How do you cover an oily patch of protein when its rim is charged? Nonpolar side chains favor burial, while charged ones give up their water reluctantly unless a partner is waiting. That was the problem posed by our target, a phosphopantetheine-binding protein from Bacillota, whose site set isoleucines and a leucine among acidic side chains.

The target sequence: MEEKIVRVIKENISRPVSLDKESSLAANGIDSIEFITIVIALEEEFDIKFGDMQLVYSNYKTLGQLLSTVQQVIEEKNN

The starting design, a helical minibinder of 93 residues: SMNLLYAKALAFQILKYLVKTKKAGYDEFDEEVLEKKIEFLDEVEKEFPDDPEFQKFIKKLIKLGKKALKRVREEGAEEALEEFMEDLKDLLD

The predicted pose of the binder on its target:
């Protein structure tokens, strides 16, 4: 599951870099526009919907927090 | 503050609409949809008059949205919306 999420993220950023779950989105090369592009791609891939507060880029202190949120949204849809 | 987070969520919803519009092609852009979103922000601005961080943010967001609408009408959607996305990035980053 995480590997599939990471693949979608890598496909939607401007450069192919190793992602670091302990680093910020910005340090991983993800700005606000790329973040929303990733959100749209994840919603399409997994047939999920981010809630309003989950769209707020600054709520994610690390890439790991975004990955955890995506996994949680997927799990909530499947239950 | 919760009011500021709500205002940021509204800005991200607009950004999401713009990115989806770009993916679909700017020739399918519906100016009335964007206009209604900006009109809603004018209403939201009135809800928290005593929150200075919210007021500063929501007024800037409205100004950027109205600038974008004017530019769409004068110069066309592609250039106006690309600039609006960059302005939103600067506001939200």
């Amino acid at each position: 599951m995480e590997e599939k999420i990471v693949r979608v993220i890598k496909e939607n950023i401007s450069r192919p870099v190793s992602l670091d779950k302990e680093s910020s989105l910005a340090a991983n090369g993800i700005d606000s526009i790329e973040f929303i592009t990733i959100v749209i791609a994840l919603e399409e891939e997994f047939d999920i919907k981010f809630g309003d507060m989950q769209l707020v880029y600054s709520n994610y202190k690390t890439l790991g927090q975004l990955l955890s949120t995506v996994q949680q949204v997927i799990e909530e849809k499947n239950n | 503050s919760m009011n500021l987070l709500y205002a940021k969520a509204l800005a991200f919803q607009i950004l999401k609409y713009l990115v989806k519009t770009k993916k679909a092609g700017y020739d399918e852009f519906d100016e009335e949809v964007l206009e209604k979103k900006i009109e809603f922000l004018d209403e939201v601005e009135k809800e928290f008059p005593d929150d200075p961080e919210f007021q500063k943010f929501i007024k800037k967001l409205i100004k950027l949205g109205k600038k974008a609408l004017k530019r769409v009408r004068e110069e066309g959607a592609e250039e106006a919306l690309e600039e609006f996305m960059e302005d939103l990035k600067d506001l939200l980053d």

Every structure and outcome here came from evaluating computer-built interfaces, and nothing was measured. The binder laid its first helix across the target's Ile33, Ile36, Ile40 and Leu55, with its fourth helix and tail near the target's Asp31 and Ser32. Substitutions were always made in the binder, and each design was compared with the parent sequence, meaning the best one so far.

We began with V19I and D93N together. The binder's Val19 had rested on the target's Ile36 and Ile40, while its terminal Asp93 hydrogen-bonded to target Ser32, backbone included, close to the like charge of Asp31. Think of this pair as a predicted downgrade to binding. Ile19 added the target's Ile33, and Asn93 removed the charge clash but lost the backbone bond. That bond may have mattered more than the repulsion, though this design could not separate the substitutions.

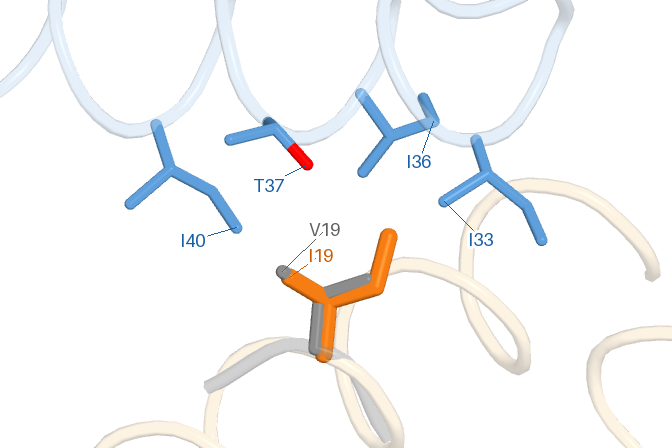
V19I beside target Ile33, Ile36, Thr37 and Ile40, with the old side chain gray, the new one orange and the target's residues blue. Dashes in these pictures mark polar contacts in a single prediction; some don't hold up in repeat predictions, and the text doesn't count them.

The K16Y design was also built from the starting sequence. The binder's Lys16 had lain across the target's Ile36, Ile40 and Leu55, forming a salt bridge with Glu43 but approaching the positive Lys49. The variant was predicted to be the stronger binder, and it became the parent sequence. Tyr16 kept those nonpolar neighbors, leaned against Glu43 and hydrogen-bonded to it. A neutral ring with a polar tip probably suited this boundary, covering the oily surface without repelling Lys49.

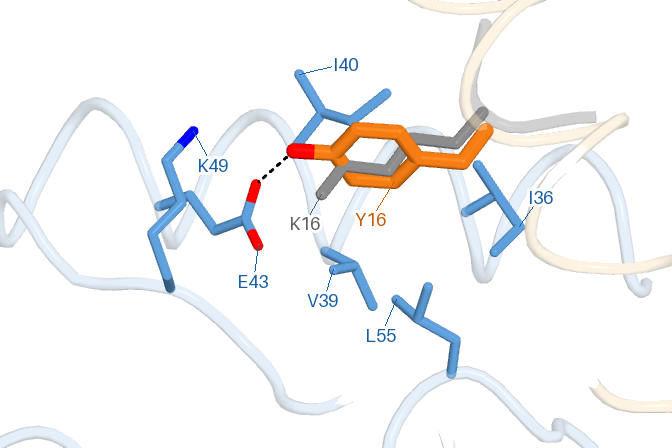
K16Y among target Ile36, Ile40, Glu43, Lys49 and Leu55.

Next came V19I alone, where the binder's valine now touched the target's Ile36, Thr37 and Ile40. Relative to the parent sequence, predicted binding persisted about unchanged, so valine stayed. Isoleucine reached Ile33 and let go of Thr37, apparently an even trade. This pointed toward D93N as the earlier liability, although the background had changed.

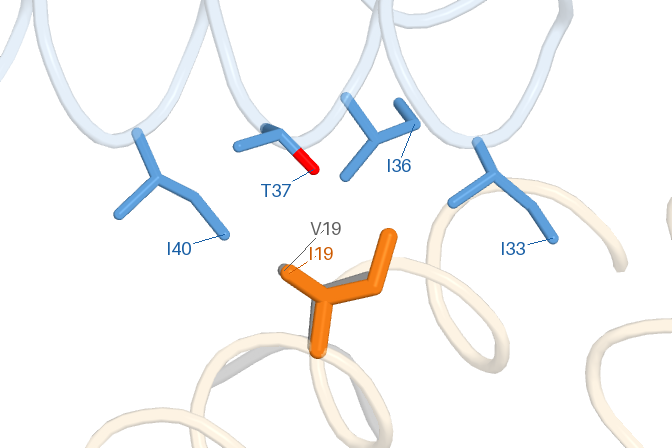
V19I with target Ile33, Ile36, Thr37 and Ile40.

L15N replaced a binder leucine nestled against the target's Ser32, Ile33 and Ile36. If the binder took on this substitution, the prediction ran, its engagement would be severely impaired. No reliable bound arrangement emerged, so there were no new contacts to read. Asparagine is close to leucine in size, but its amide needs hydrogen-bond partners, which isoleucine side chains cannot supply.

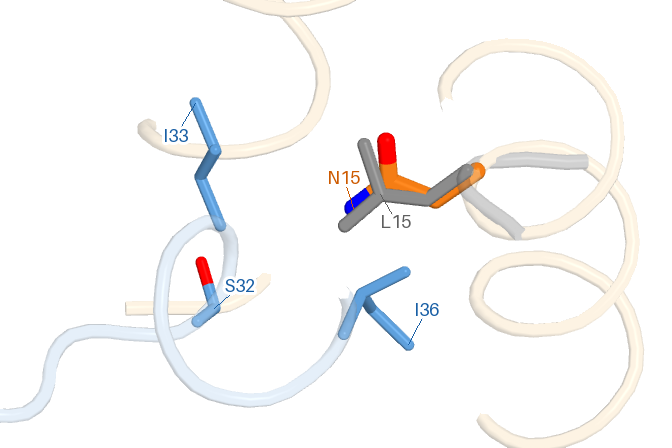
L15N beside target Ser32, Ile33 and Ile36.

Then we had L5N with E75K. The binder's Leu5 had touched the target's Met53, whereas Glu75, on the third helix, had no consistent contact with the target. This design was predicted to outbind the parent sequence, and both substitutions were carried forward. Asn5 stayed against Met53 and added a hydrogen bond to the target's Asn59, while Lys75 also made no lasting contact. The bond was a plausible explanation, but a more positive charge might also have helped near an acidic site, and neither substitution was tested alone.

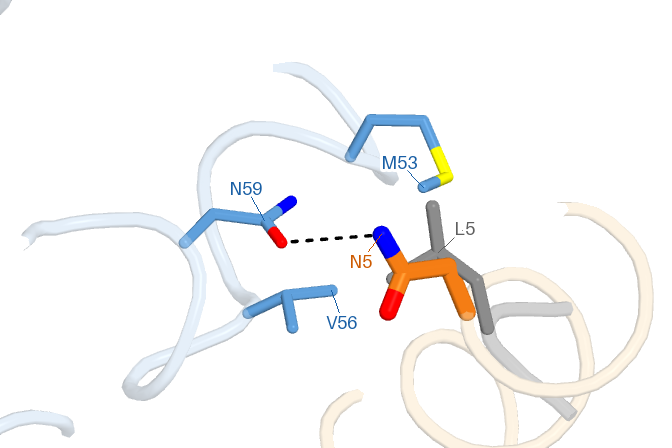
L5N near target Met53, Val56 and Asn59.

Y16S removed the binder ring that covered the target's Ile36, Ile40, Glu43 and Leu55 and hydrogen-bonded to Glu43. Its computed affinity, set against the parent sequence, came out far behind. Serine only grazed Ile36 and Ile40. It still had a hydroxyl, but presumably lacked both the reach to deliver it to Glu43 and the bulk to cover the patch.

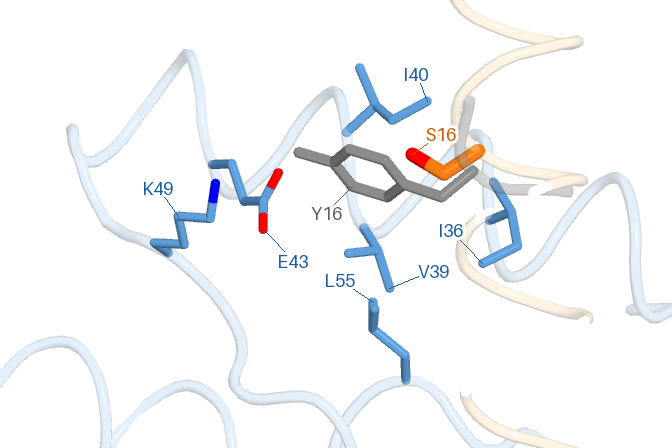
Y16S with target Ile36, Ile40, Glu43 and Leu55.

Over on the binder's fourth helix, K89V changed a lysine that lay along the target's Asp31 and Ile33 and formed a salt bridge with Asp31. Think of K89V as a major downgrade to predicted binding. Valine retained only Ile33. Lysine offers a long hydrocarbon stem and a charged tip, and a short, branched side chain probably could not span this mixed surface.

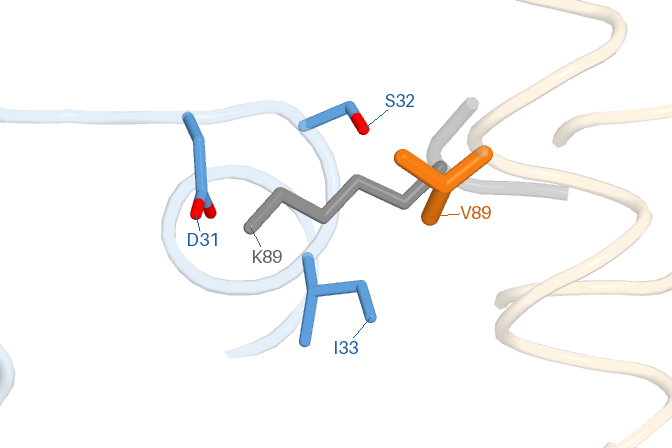
K89V beside target Asp31, Ser32 and Ile33.

The F12L design altered a binder phenylalanine surrounded by the target's Ser32, Ile36, Leu55, Val56 and Tyr57. It was modelled as a much weaker binder than the parent sequence. Leucine held on to Ile36, Val56 and Tyr57 but lost Ser32 and Leu55. Being nonpolar was evidently insufficient, and the shorter side chain may have left this hollow underfilled.

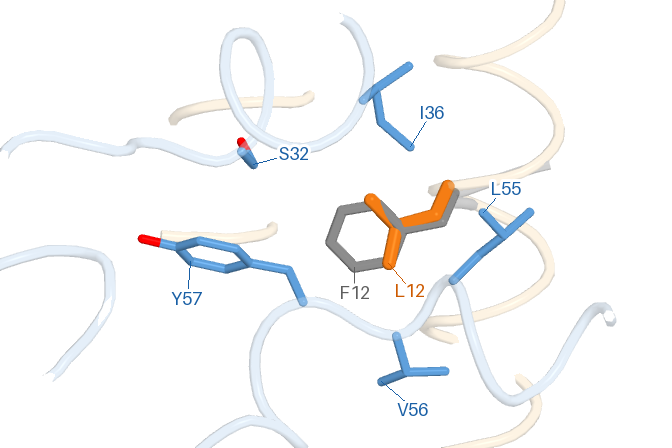
F12L among target Ser32, Ile36, Leu55, Val56 and Tyr57.

What about K23E? The binder's Lys23 had touched the target's Ile40 and made a salt bridge with Glu44. Relative to the parent sequence, computed binding held roughly steady, and lysine was retained. Glu23 lost both interactions and put a like charge near Glu44, so the contacts did not explain the result. Perhaps water screened the charges at this edge.

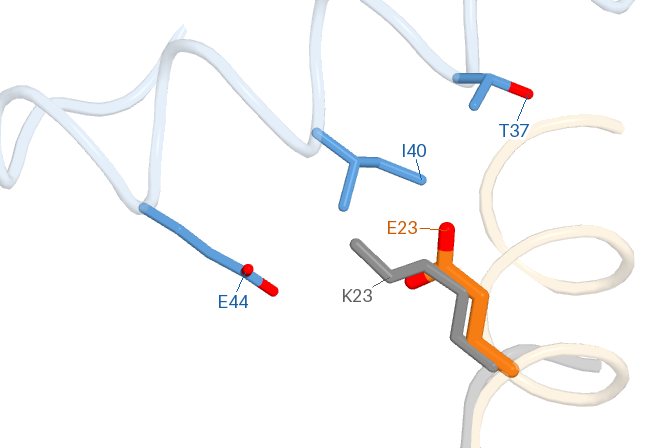
K23E near target Thr37, Ile40 and Glu44.

L92V shortened a leucine near the binder's end that only brushed the target's Ser32 and Tyr57. With this substitution, engagement was expected to be largely preserved, and the parent sequence stood. Valine kept just a faint contact with Ser32. There had probably been little here to lose.

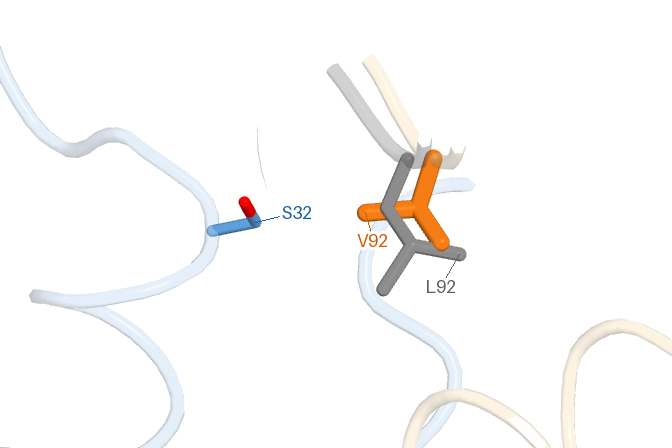
L92V beside target Ser32.

V19I returned in the background containing Asn5 and Lys75, where the binder's Val19 met the target's Ile36 and Ile40. This binder was predicted to roughly match the parent sequence and was not kept. Isoleucine again added Ile33. The position seemed to have room for the extra carbon without profiting from it, a reminder that another contact need not mean a better design.

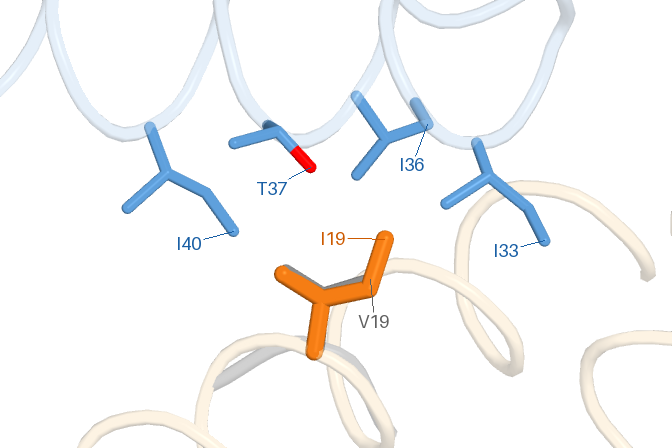
V19I alongside target Ile33, Ile36, Thr37 and Ile40.

Y16R again replaced the binder tyrosine that lay over the target's Ile36, Ile40 and Leu55 and hydrogen-bonded to Glu43. Its predicted affinity fell well short of the parent sequence's. Yet arginine reached the same nonpolar residues and formed a salt bridge with Glu43. As with the original lysine, partly burying a charge may have cost more than the bridge repaid, which would favor a large but neutral side chain.

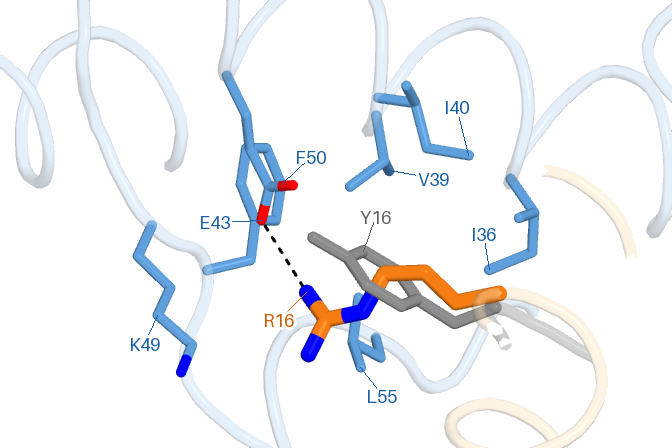
Y16R among target Ile36, Ile40, Glu43, Lys49 and Leu55.

E86L changed a glutamate on the binder's fourth helix that just skimmed the target's Ile33. Think of it as a neutral substitution for predicted binding, and one that was left behind. Leucine came no more firmly onto Ile33, so it probably buried little. The salt bridge from binder Lys89 to target Asp31 also disappeared, suggesting that the penalty for K89V involved more than that bridge.

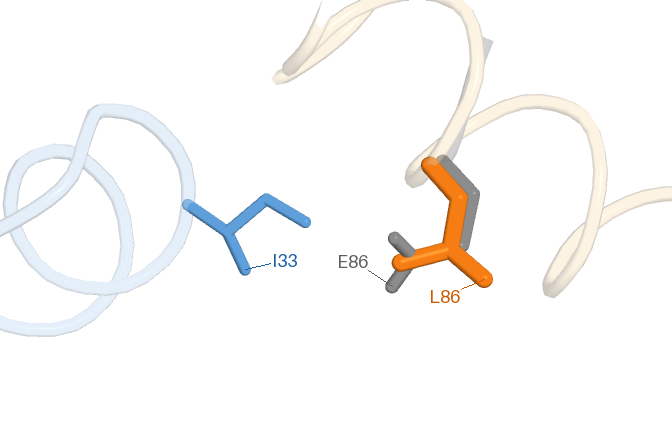
E86L beside target Ile33.

The design combining A9F and E86D was built from the same parent sequence, in which the binder's Ala9 touched the target's Met53 and Glu86 lightly met Ile33. It was computed to be by far the weaker binder. Phe9 spread over the target's Asp52, Met53 and Leu55, while Asp86 had no persistent contact. The ring may have crowded a close approach, or aspartate, a poor helix former, may have unsettled the fourth helix. The two effects could not be disentangled.

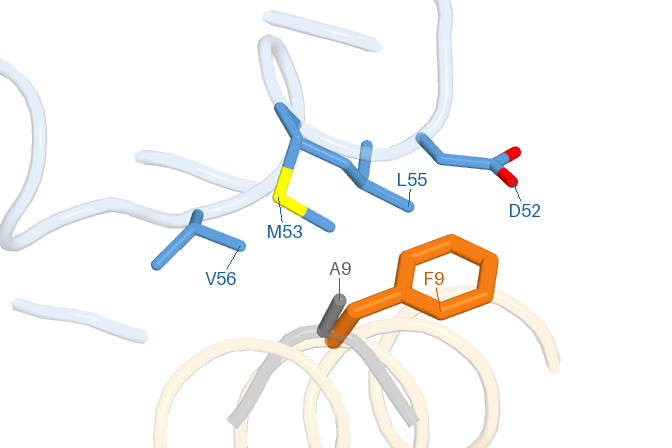
A9F against target Asp52, Met53, Leu55 and Val56.

F12M revisited the binder phenylalanine seated among the target's Ser32, Ile36, Leu55, Val56 and Tyr57. Relative to the parent sequence, predicted binding improved, and this design took its place. Methionine kept Ile36, Leu55 and Tyr57, gave up Ser32 and Val56, and reached the target's Phe35. Meanwhile, the binder's Lys8 settled against Val56 and hydrogen-bonded to the target's Ser58. A long, flexible, unbranched side chain probably followed the hollow better than either a rigid ring or a forked leucine.

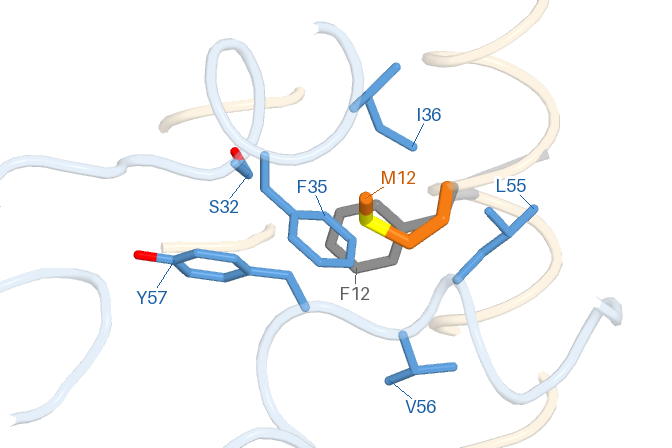
F12M among target Phe35, Ile36, Leu55, Val56 and Tyr57.

M12F with Y16K restored two of the binder's original residues. Met12 had met the target's Phe35, Ile36, Leu55 and Tyr57, and Tyr16 had covered Ile36, Ile40, Glu43 and Leu55. If the binder took on both, its engagement was expected to be impaired. Phe12 recovered its old neighbors but missed Phe35, and Lys16 bridged to Glu43 without reaching Leu55. This agreed with the earlier single substitutions, though it did not apportion the loss.

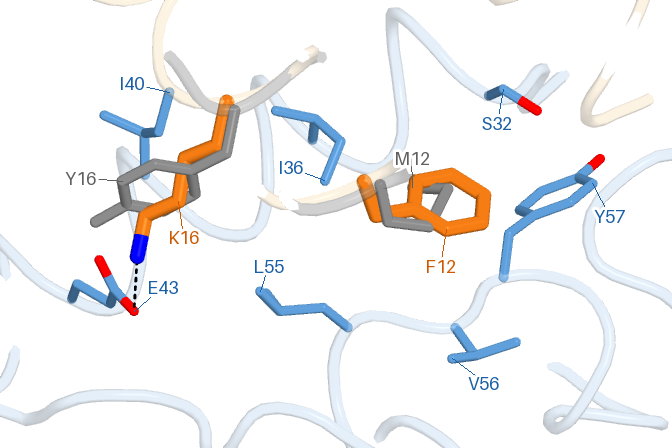
M12F and Y16K with target Ile36, Ile40, Glu43, Leu55 and Tyr57.

Q13Y enlarged a binder glutamine that made only glancing contact with the target's Asp52 and Leu55. This design was predicted to underperform the parent sequence badly. The modelling yielded no trustworthy placement on the target, leaving the cause uncertain. A bulky ring may simply not have fitted, since light contact does not guarantee spare room.

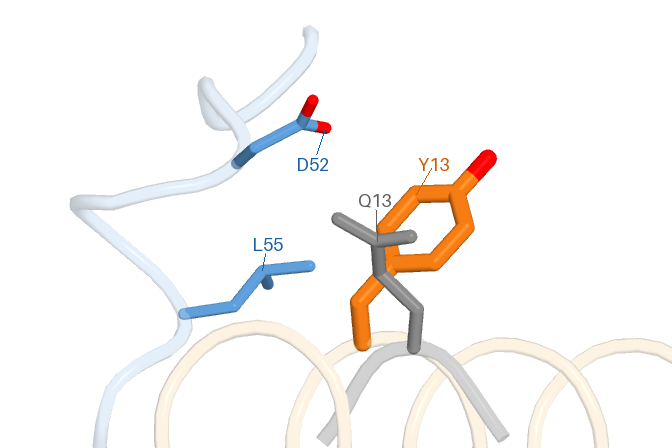
Q13Y, laid onto the earlier design's pose, near target Asp52 and Leu55.

L15Y exchanged the binder leucine lying against the target's Ser32, Ile33 and Ile36. Its modelled affinity came out far behind that of the parent sequence. Tyrosine kept both isoleucines but lost Ser32, and farther along the helix the binder's Asn5 parted from the target's Met53 and Asn59. The ring may have shifted the whole helix. Together with L15N, this suggested a spot that needed both leucine's modest size and its nonpolar character.

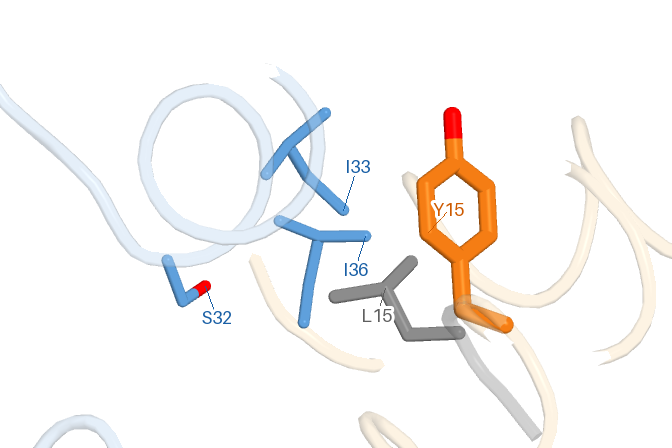
L15Y beside target Ser32, Ile33 and Ile36.

M12I replaced the binder methionine that extended to the target's Phe35, Ile36, Leu55 and Tyr57. Think of it as a steep downgrade in predicted binding. Isoleucine retained only Ile36 and Leu55, and the hydrogen bond from binder Asn5 to target Asn59 was lost as well. Like leucine, it probably lacked the reach of methionine or phenylalanine, and it concentrated its bulk near the backbone.

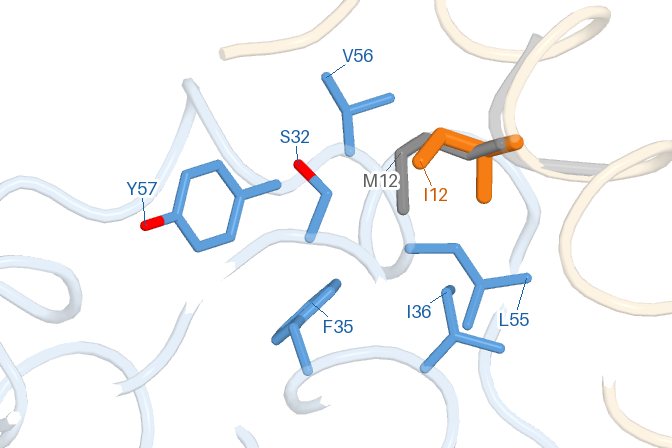
M12I among target Phe35, Ile36, Leu55 and Tyr57.

The best design overall was therefore the one obtained with F12M, which also carried K16Y, L5N and E75K. It was predicted to bind far better than the starting design, and its interface was modelled with confidence.

The final sequence: SMNLNYAKALAMQILYYLVKTKKAGYDEFDEEVLEKKIEFLDEVEKEFPDDPEFQKFIKKLIKLGKKALKRVREKGAEEALEEFMEDLKDLLD

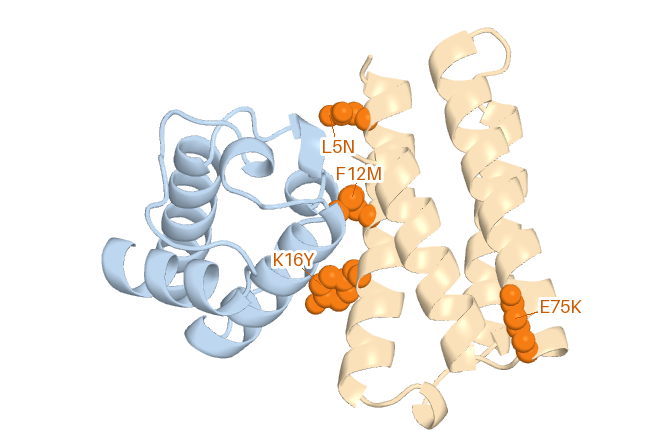
The whole final complex, with the target pale blue, the binder pale orange and the side chains that differ from the start as orange spheres.

So what did this target want? The predictions favored an interface carried by binder positions 12, 15 and 16, all meeting the target's Ile36. Position 12 did best with a long, flexible methionine reaching Phe35, position 15 with a compact, nonpolar leucine against Ile33, and position 16 with a neutral tyrosine covering Ile40 and Leu55 while hydrogen-bonding to Glu43. Around that core, they favored the binder's long Lys89 beside the target's Asp31 and Ile33. More tentatively, they supported binder Asp93 at target Ser32, and binder Asn5 at target Asn59, introduced together with Lys75. Binder positions 19, 23, 86 and 92 tolerated the single substitutions tried without gaining from them.

The predictions argued against shorter, branched residues at binder positions 12 and 89, small or positively charged ones at 16, an amide or a ring at 15, and a bulky aromatic at 13 and possibly 9. Above all, they favored side chains shaped to fit the oily patch, with polar groups placed where they could find a partner at its rim.